Biochemist: The target is an HTH hxlR-type domain-containing protein: METTQSTSPQVLSVADCPHRLLLDQIVDKWSVLIMAVLCQQPTRFNAIKRQLEGVTQKALTQSLRRLQRNGIVERKVLDTSPVAVEYSITALGKTLKEPFQAIYAWTLDYLPEVERARAKFDQCQQEKEE

The starting antibody Fv is: VH: QVQLQQSGPRLVRPSQTLSLTCAISGDSVTRLGVLWSWIRQSPSRGLEWLGFTYYFSSWDNKYAVSVESRITVNPDTSRNQFTLQLNSVTPEDTALYYCARETQLGGPFPVFDYWGQGTLVTVSS VL: QSALTQPASVSGSPGQSITISCTGTSSDMSDLGVVHWYQQHPDKAPKVLLYEDSKRASGVSSRFSGSKSGNTASLTISGLQAEDQADYHCQSVTLSGYYVFGGGTKLTVL

Modelled complex:
């Protein structure tokens, strides 16, 4: 992201932001929603998929694996017939409840402003292409 | 099919607390992307949104400024319900009270797509 | 104390077209904001009619149409029928994310 000029310009690189790698792993479309589902209760894969409208099985699998690798969720194979897999949020994962709730609350308050900005941008792009 | 069934007393005395319950069938009070609202209707003020509760990663609320000091909306996940409490009522709180679900129908803006049957609450001594 | 202004009543004969307006301030309704419309028959709860200015809810006749220009939204009912006799409410969202309704319009079919 380029910044505009100021009295003290700031340029951030990947090397200067060691926590960026963690943010990349946990702040994405499906990971936030997966955590919202699992904060409620431990949930089987297909039940998570049903609650996340539009998610593909591949995308859900990748996001759950990433969250598991980072210690945010845990995966348990249940002794059932047929075998079932259940996911739950860990103690570490629960520390994200408040930050994610705050982001979601922001979207509720500012949706009209965001949609206004999107429309203005789209109109500007359409005029440039014509 | 989603259905919202309201219950609660229809007569409340001034200074007391108005309490109403909305039972949900065909949906879950914890479903992501859904807001659970209370709305009232009177001849003098028309439809008036009071507030909602919702779950994302934890429970939260938003209340209309006109009632925010007196209102509480609470979920009851074990019974799949949500409640309205309005404290310190006056005759100006006399209205037809509705619970309603808010969800997206195809665009980014929520709409009140299912409503309860309504409860006429009279505040009178 | 409605934030949005609607005419109190409108009347028309079967087969005619009528239009109900809904006007707000720029803070209660903006050029880029959206308006929803609800139909309410006597002694019944409102039900969604149009959402996001002009999109029809499931099962709503194409006789119902909507538009928005500036701070004014319009609901048009063509081919008016007896069952259209009802109250009609517009609703928008303020800049701070609060919901506001119009005062309602009683439609009488003569």
């Amino acid at each position: 992201m380029e910044t505009t000029q100021s009295t003290s310009p700031q340029v951030l690189s990947v090397a200067d932001c060691p926590h960026r790698l963690l943010l990349d792993q946990i702040v994405d479309k499906w990971s936030v929603l997966i955590m919202a589902v699992l904060c409620q209760q431990p949930t089987r894969f297909n039940a998570i998929k049903r609650q996340l409208e539009g998610v593909t099985q591949k995308a859900l699998t990748q996001s759950l694996r990433r969250l598991q690798r980072n210690g945010i969720v845990e995966r348990k194979v249940l002794d059932t017939s047929p075998v079932a897999v259940e996911y739950s949020i860990t103690a570490l994962g629960k520390t994200l409840k408040e930050p994610f709730q705050a982001i979601y609350a922001w979207t509720l308050d500012y949706l009209p402003e965001v949609e206004r900005a999107r429309a203005k941008f789209d109109q500007c792009q359409q005029e440039k292409e014509e | 099919q989603v259905q919202l069934q309201q219950s609660g007393p229809r007569l409340v005395r001034p200074s007391q607390t108005l309490s109403l319950t909305c039972a949900i069938s065909g949906d879950s009070v914890t479903r992501l992307g859904v807001l659970w609202s209370w709305i009232r209707q009177s001849p003098s003020r028309g439809l008036e949104w009071l507030g909602f509760t919702y779950y994302f990663s934890s429970w939260d609320n938003k209340y209309a400024v006109s009632v925010e000091s007196r209102i509480t909306v609470n979920p009851d996940t074990s019974r799949n319900q949500f409640t309205l409490q309005l404290n310190s009522v006056t005759p100006e709180d006399t209205a037809l009270y509705y619970c309603a679900r808010e969800t997206q129908l195809g665009g980014p803006f929520p709409v009140f797509d299912y409503w309860g049957q309504g409860t006429l609450v009279t505040v009178s001594s | 104390q409605s934030a949005l202004t609607q005419p109190a009543s409108v009347s028309g004969s079967p087969g005619q077209s009528i239009t109900i307006s809904c006007t707000g301030t720029s803070s209660d309704m903006s050029d880029l904001g959206v308006v929803h419309w609800y139909q309410q028959h006597p002694d019944k709860a409102p039900k969604v009619l149009l959402y996001e200015d002009s999109k029809r809810a499931s099962g709503v006749s194409s006789r119902f149409s909507g538009s928005k220009s500036g701070n004014t939204a319009s609901l048009t009912i063509s081919g008016l029928q007896a069952e259209d006799q009802a109250d009609y409410h517009c609703q928008s969202v303020t800049l701070s994310g609060y919901y506001v309704f119009g005062g309602g319009t009683k439609l009488t079919v003569l």

Structural biologist: All structures and binding outcomes here are computed predictions, not measurements.

Biochemist: I number each chain sequentially, with H: for heavy, L: for light and no prefix for the target. Is H:L35->R a gain or a loss for binding?

Structural biologist: A large predicted loss. H:L35, in CDR-H1, rests against L108, and the arginine mutant finds no reliable binding pose. A long, charged side chain probably fits poorly against that nonpolar residue.

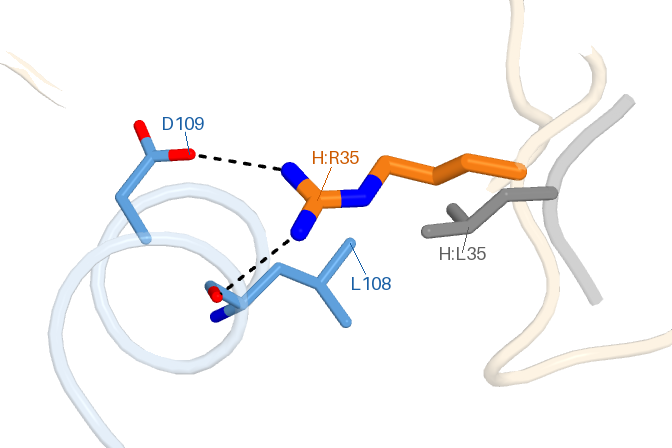
H:L35->R near L108 and D109, with the old side chain gray, the new one orange and target residues blue. These views use one predicted model apiece and draw its polar contacts as dashes; the discussion ignores those that don't recur across predictions.

Biochemist: Weaker or stronger with H:F56->L?

Structural biologist: Much weaker, by prediction. This CDR-H2 ring lies against V32, L33, A36 and Y104, and with leucine the antibody cannot be placed confidently. Leucine is hydrophobic too, so the ring's size and flat shape seem to matter.

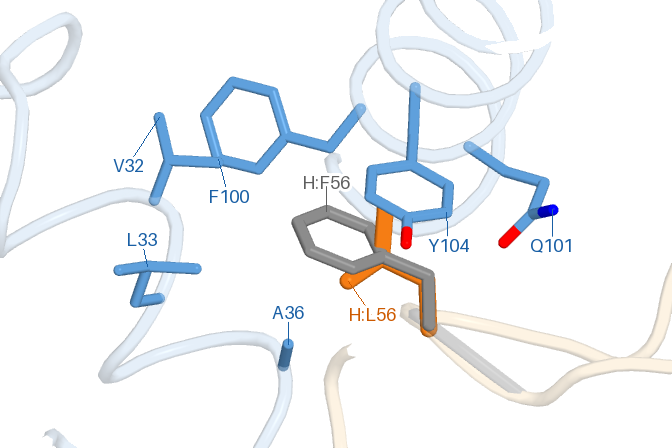
H:F56->L overlaid on the parent's pose, near V32, L33, A36 and Y104.

Biochemist: How would H:P108->R change the interaction?

Structural biologist: It is expected to make little difference. In CDR-H3, arginine keeps proline's contact with E115 and adds a salt bridge to it. Losing water and proline's rigidity may offset that attraction. Proline stays.

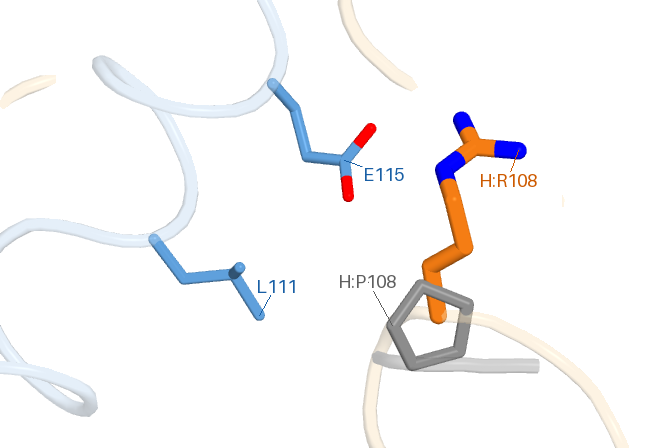
H:P108->R beside L111 and E115.

Biochemist: Is H:Y54->K a gain or a loss?

Structural biologist: A computed loss. This CDR-H2 tyrosine hydrogen-bonds to Q101 and leans on Y104 and L108, while the lysine mutant has no dependable pose. A flexible, charged chain is presumably a poor substitute for a ring that both packs and holds a polar group in place.

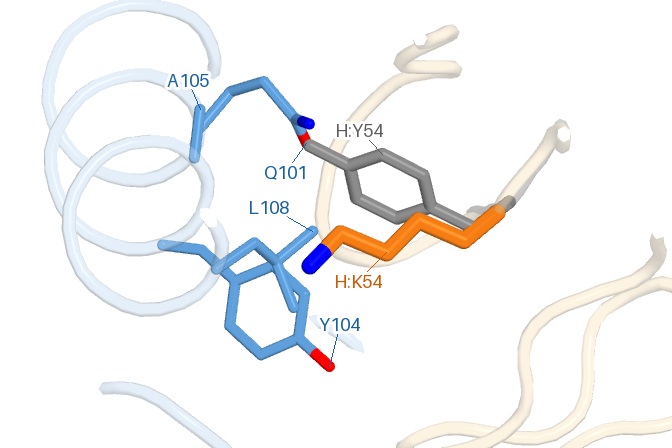
H:Y54->K overlaid on the parent's pose, near Q101, Y104 and L108.

Biochemist: Weaker or stronger with H:S57->N and H:S58->R together?

Structural biologist: Predicted to be far weaker. Both CDR-H2 serines hydrogen-bond to Q101 through their backbones, and H:S57 also touches K97 and bonds to its backbone. The mutant yields no convincing complex. Larger polar side chains may disturb this close approach, but neither change can be blamed alone.

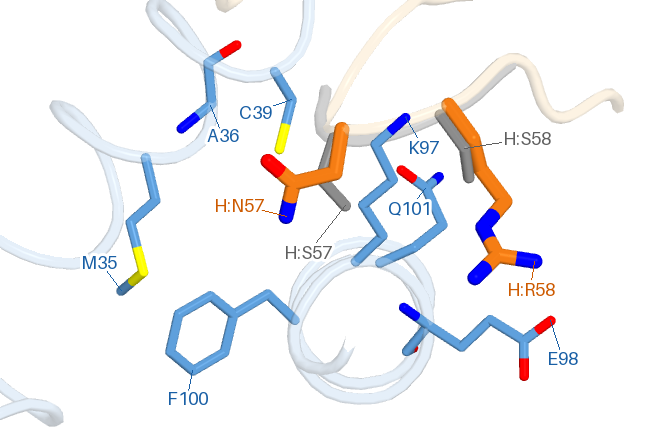
H:S57->N and H:S58->R overlaid on the parent's pose, near K97, F100 and Q101.

Biochemist: What would H:S57->F do to binding?

Structural biologist: It is predicted to strengthen it. Serine's side-chain hydrogen bonding goes, but the backbone bond to Q101 and the contact with K97 remain, and the ring reaches V32, M35, A36 and F100. It apparently fills a hydrophobic site between helices that serine leaves vacant. This mutant becomes the parent.

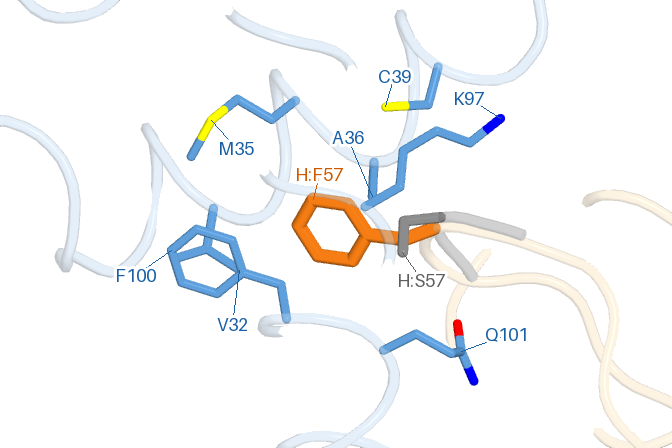
H:S57->F among V32, M35, A36, K97, F100 and Q101.

Biochemist: Is H:T30->S with H:Y55->F a gain or a loss?

Structural biologist: A predicted gain, and both carry forward. In CDR-H1, H:S30 makes a backbone hydrogen bond to Q40, which threonine packed against. In CDR-H2, H:F55 gives up tyrosine's bonds to the A36 and Q40 backbones and lies against C39 and Q40.

Elsewhere, L:G97 gains a backbone-to-backbone bond with D109, while H:F56 loses V32 and H:F57 loses K97. The interface may settle more comfortably overall, though the effects of the two changes cannot be separated.

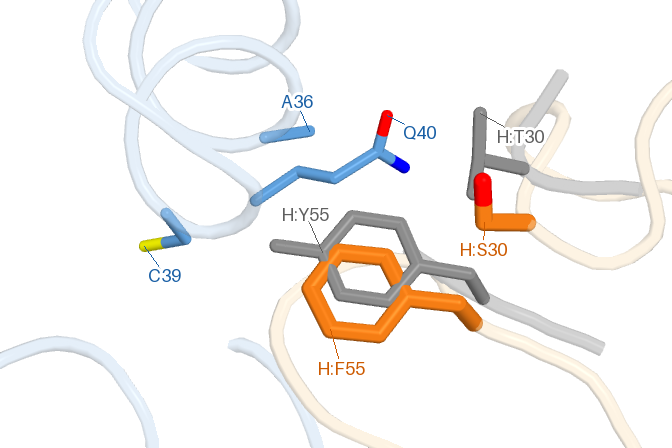
H:T30->S and H:Y55->F near A36, C39 and Q40.

Biochemist: Weaker or stronger with H:Y54->F and H:D60->N?

Structural biologist: Far weaker in the prediction, with no trustworthy pose. Phenylalanine keeps a ring for Y104 and L108 but lacks the hydroxyl that bonds to Q101. Since H:D60, also in CDR-H2, only grazes Q101 and A105, I suspect the missing hydroxyl, but removing the aspartate's charge could contribute.

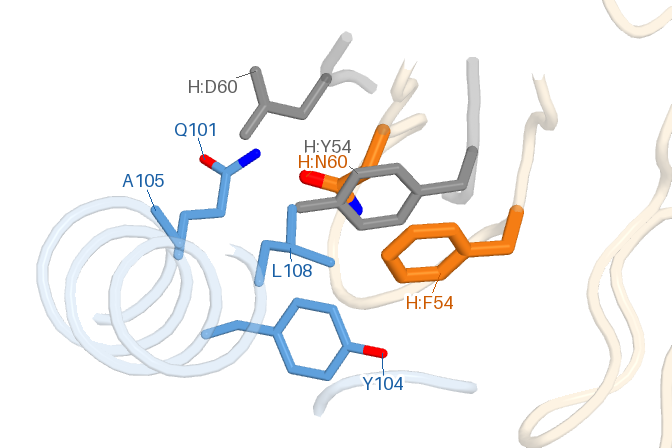
H:Y54->F and H:D60->N near Q101, Y104, A105 and L108.

Biochemist: How would L:G33->I affect the interaction?

Structural biologist: It is expected to strengthen it. Glycine at this CDR-L1 position has no lasting contact, whereas isoleucine sits against P112. The added nonpolar packing seems to outweigh L:L32 losing touch with R116 and K120. This mutant is now the parent.

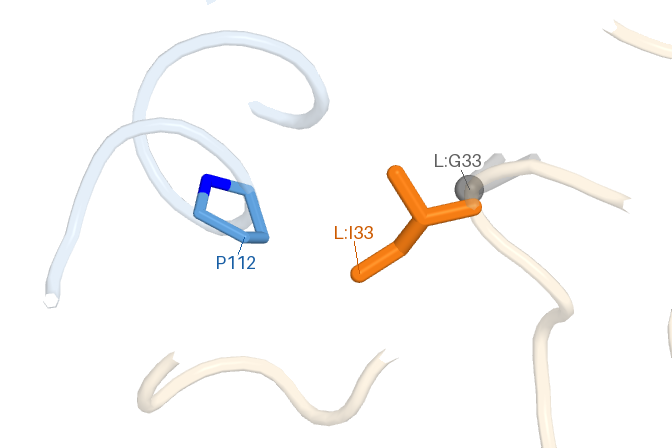
L:G33->I beside P112.

Biochemist: On the heavy chain, is H:G33->D a gain or a loss?

Structural biologist: A modelled loss. Both residues merely brush Y104 from CDR-H1, so the direct contact explains little. Nearby, H:F57 loses its packing against Q101 and Y104 and regains K97, while H:F56 regains V32. A carboxylate may unsettle this aromatic cluster.

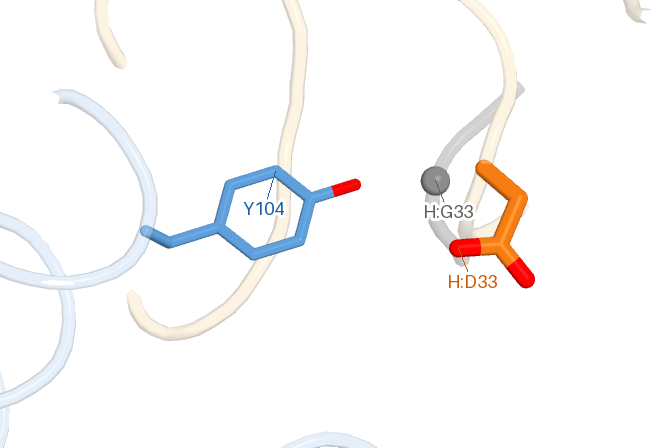
H:G33->D beside Y104.

Biochemist: Weaker or stronger with H:L32->E?

Structural biologist: Much weaker, as computed. This CDR-H1 leucine covers A36 and V37, while glutamate keeps only A36. H:F57 also loses its backbone bond to Q101 and its packing against Q101 and Y104, although it picks up C39 and K97, and H:D60 bonds to Q101. Putting a charge against a nonpolar helix face is probably costly.

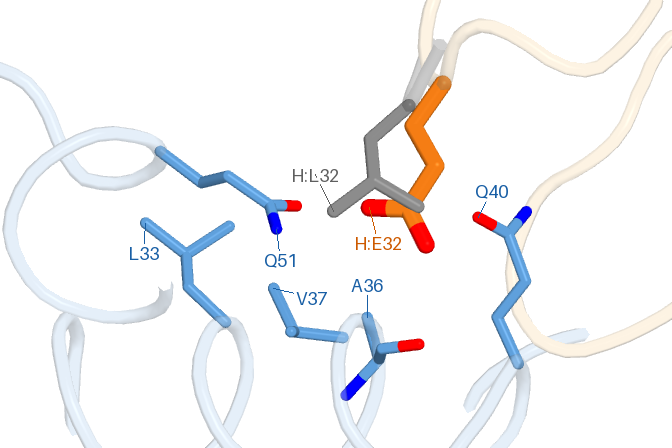
H:L32->E near L33, A36, V37, Q40 and Q51.

Biochemist: How would L:I33->Y together with L:S96->K change binding?

Structural biologist: Predicted binding stays about level. Tyrosine keeps P112 and extends to E113 and R116. In CDR-L3, lysine meets Y110 where serine only skimmed D109, and L:L95 loses R116. The wider contact brings no evident benefit, perhaps because much of it involves flexible, charged side chains, or because the changes cancel. Neither is kept.

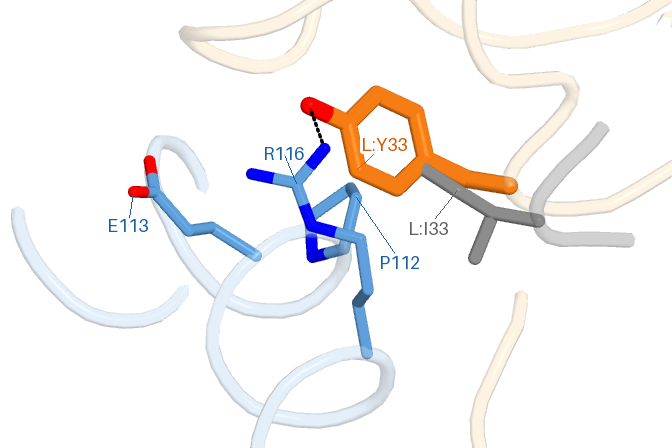
L:I33->Y beside P112, E113 and R116.

Biochemist: Is H:G33->A a gain or a loss?

Structural biologist: Neither; the prediction is a wash. Like glycine, alanine hardly reaches Y104. H:F56 gains L33 while H:F57 loses Y104. There seems to be room for a methyl group, which suggests that aspartate's trouble is its charge or greater bulk. The parent keeps glycine.

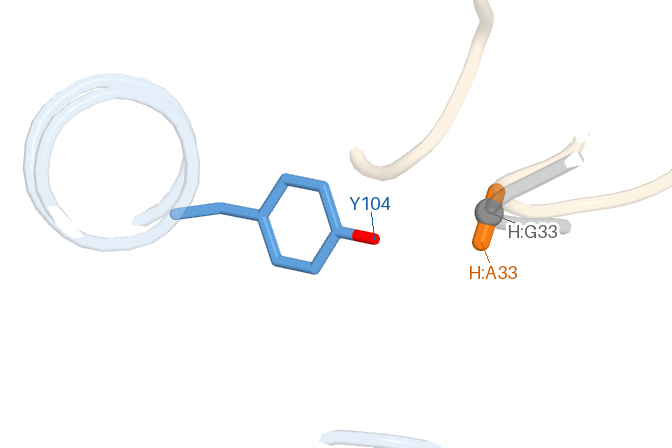
H:G33->A beside Y104.

Biochemist: Weaker or stronger with L:I33->T?

Structural biologist: Weaker, as modelled. Threonine does not hold isoleucine's contact with P112. L:V93 also loses P112, and L:L95 loses E113 and R116, though L:L32 regains R116. Threonine branches like isoleucine but is smaller and more polar, so it may offer too little hydrophobic surface to seat the light chain.

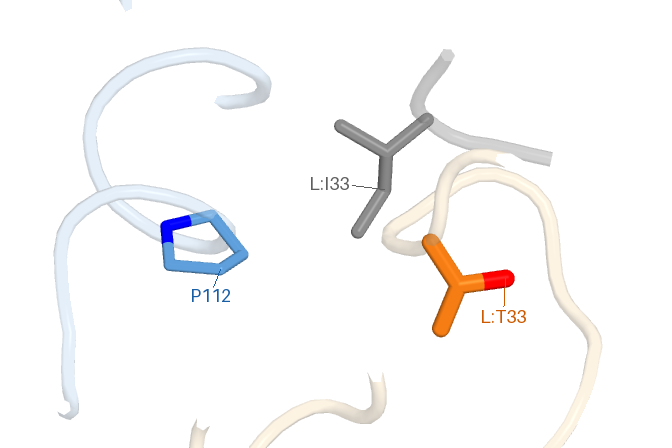
L:I33->T beside P112.

Biochemist: What would H:D60->T with H:P108->D do to the interaction?

Structural biologist: They are predicted to weaken it. H:T60 hydrogen-bonds to Q101, which aspartate only grazed, and H:D108 trades proline's E115 contact for packing against L111 and a salt bridge to R118. H:F56 gains L33, and H:F57 gains C39 and K97 but loses Y104. The bond between L:G97 and D109 also goes. Those losses, or an acid placed near E115, may outweigh the additions, but neither change is tested alone.

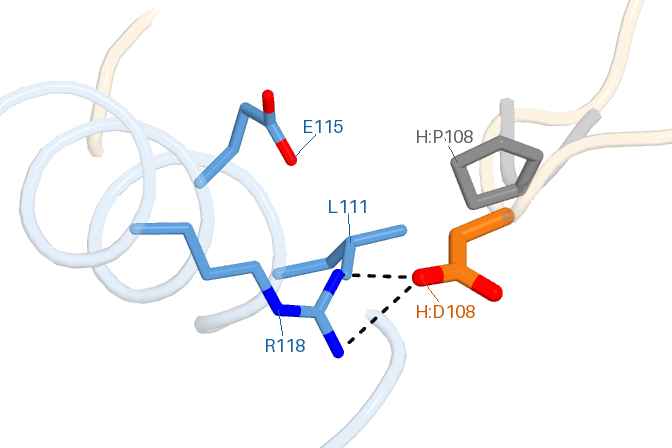
H:P108->D near L111, E115 and R118.

Biochemist: Which design ranks highest overall?

Structural biologist: The one carrying H:T30->S, H:Y55->F, H:S57->F and L:G33->I. Its interface is modelled with confidence, and its predicted binding is far better than the starting antibody's.

Its sequence is: VH: QVQLQQSGPRLVRPSQTLSLTCAISGDSVSRLGVLWSWIRQSPSRGLEWLGFTYFFFSWDNKYAVSVESRITVNPDTSRNQFTLQLNSVTPEDTALYYCARETQLGGPFPVFDYWGQGTLVTVSS VL: QSALTQPASVSGSPGQSITISCTGTSSDMSDLIVVHWYQQHPDKAPKVLLYEDSKRASGVSSRFSGSKSGNTASLTISGLQAEDQADYHCQSVTLSGYYVFGGGTKLTVL

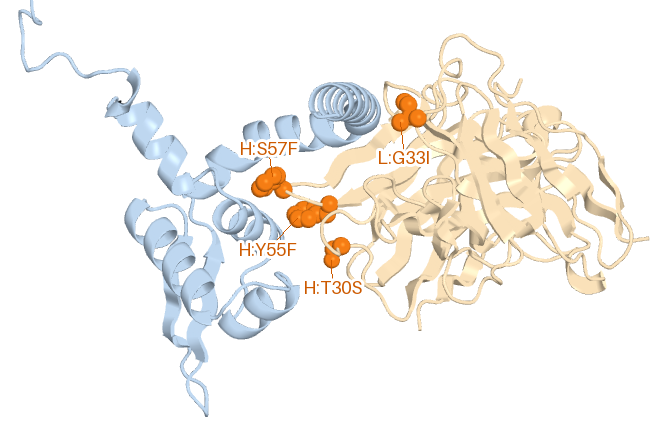
The final complex, with the target pale blue, the antibody pale orange and side chains that differ from the start as orange spheres.

Biochemist: What does this target want from a binder?

Structural biologist: The predictions favor an aromatic CDR-H2 against its helices. That means phenylalanine at H:57 for V32, M35, A36 and F100, phenylalanine at H:56 for A36 and Y104, and tyrosine at H:54 to cover Y104 and L108 while bonding to Q101. H:S30 and H:F55 are favored as a pair around Q40. On either side, hydrophobic side chains suit H:32, with leucine against A36 and V37, and L:33, with isoleucine against P112.

The modelled interface also includes backbone bonds from H:F57 and H:S58 to Q101, a salt bridge from H:K62 to D109, and H:F109 against P112 and E115.

The predictions argue against putting charge at H:32, H:33, H:35 or H:54, removing the ring at H:56, or using a small polar residue at L:33. Extra salt bridges from H:108 come with no overall gain in these mutants, so the better prospect is to fill the nonpolar patches while preserving the hydrogen bonds to Q101.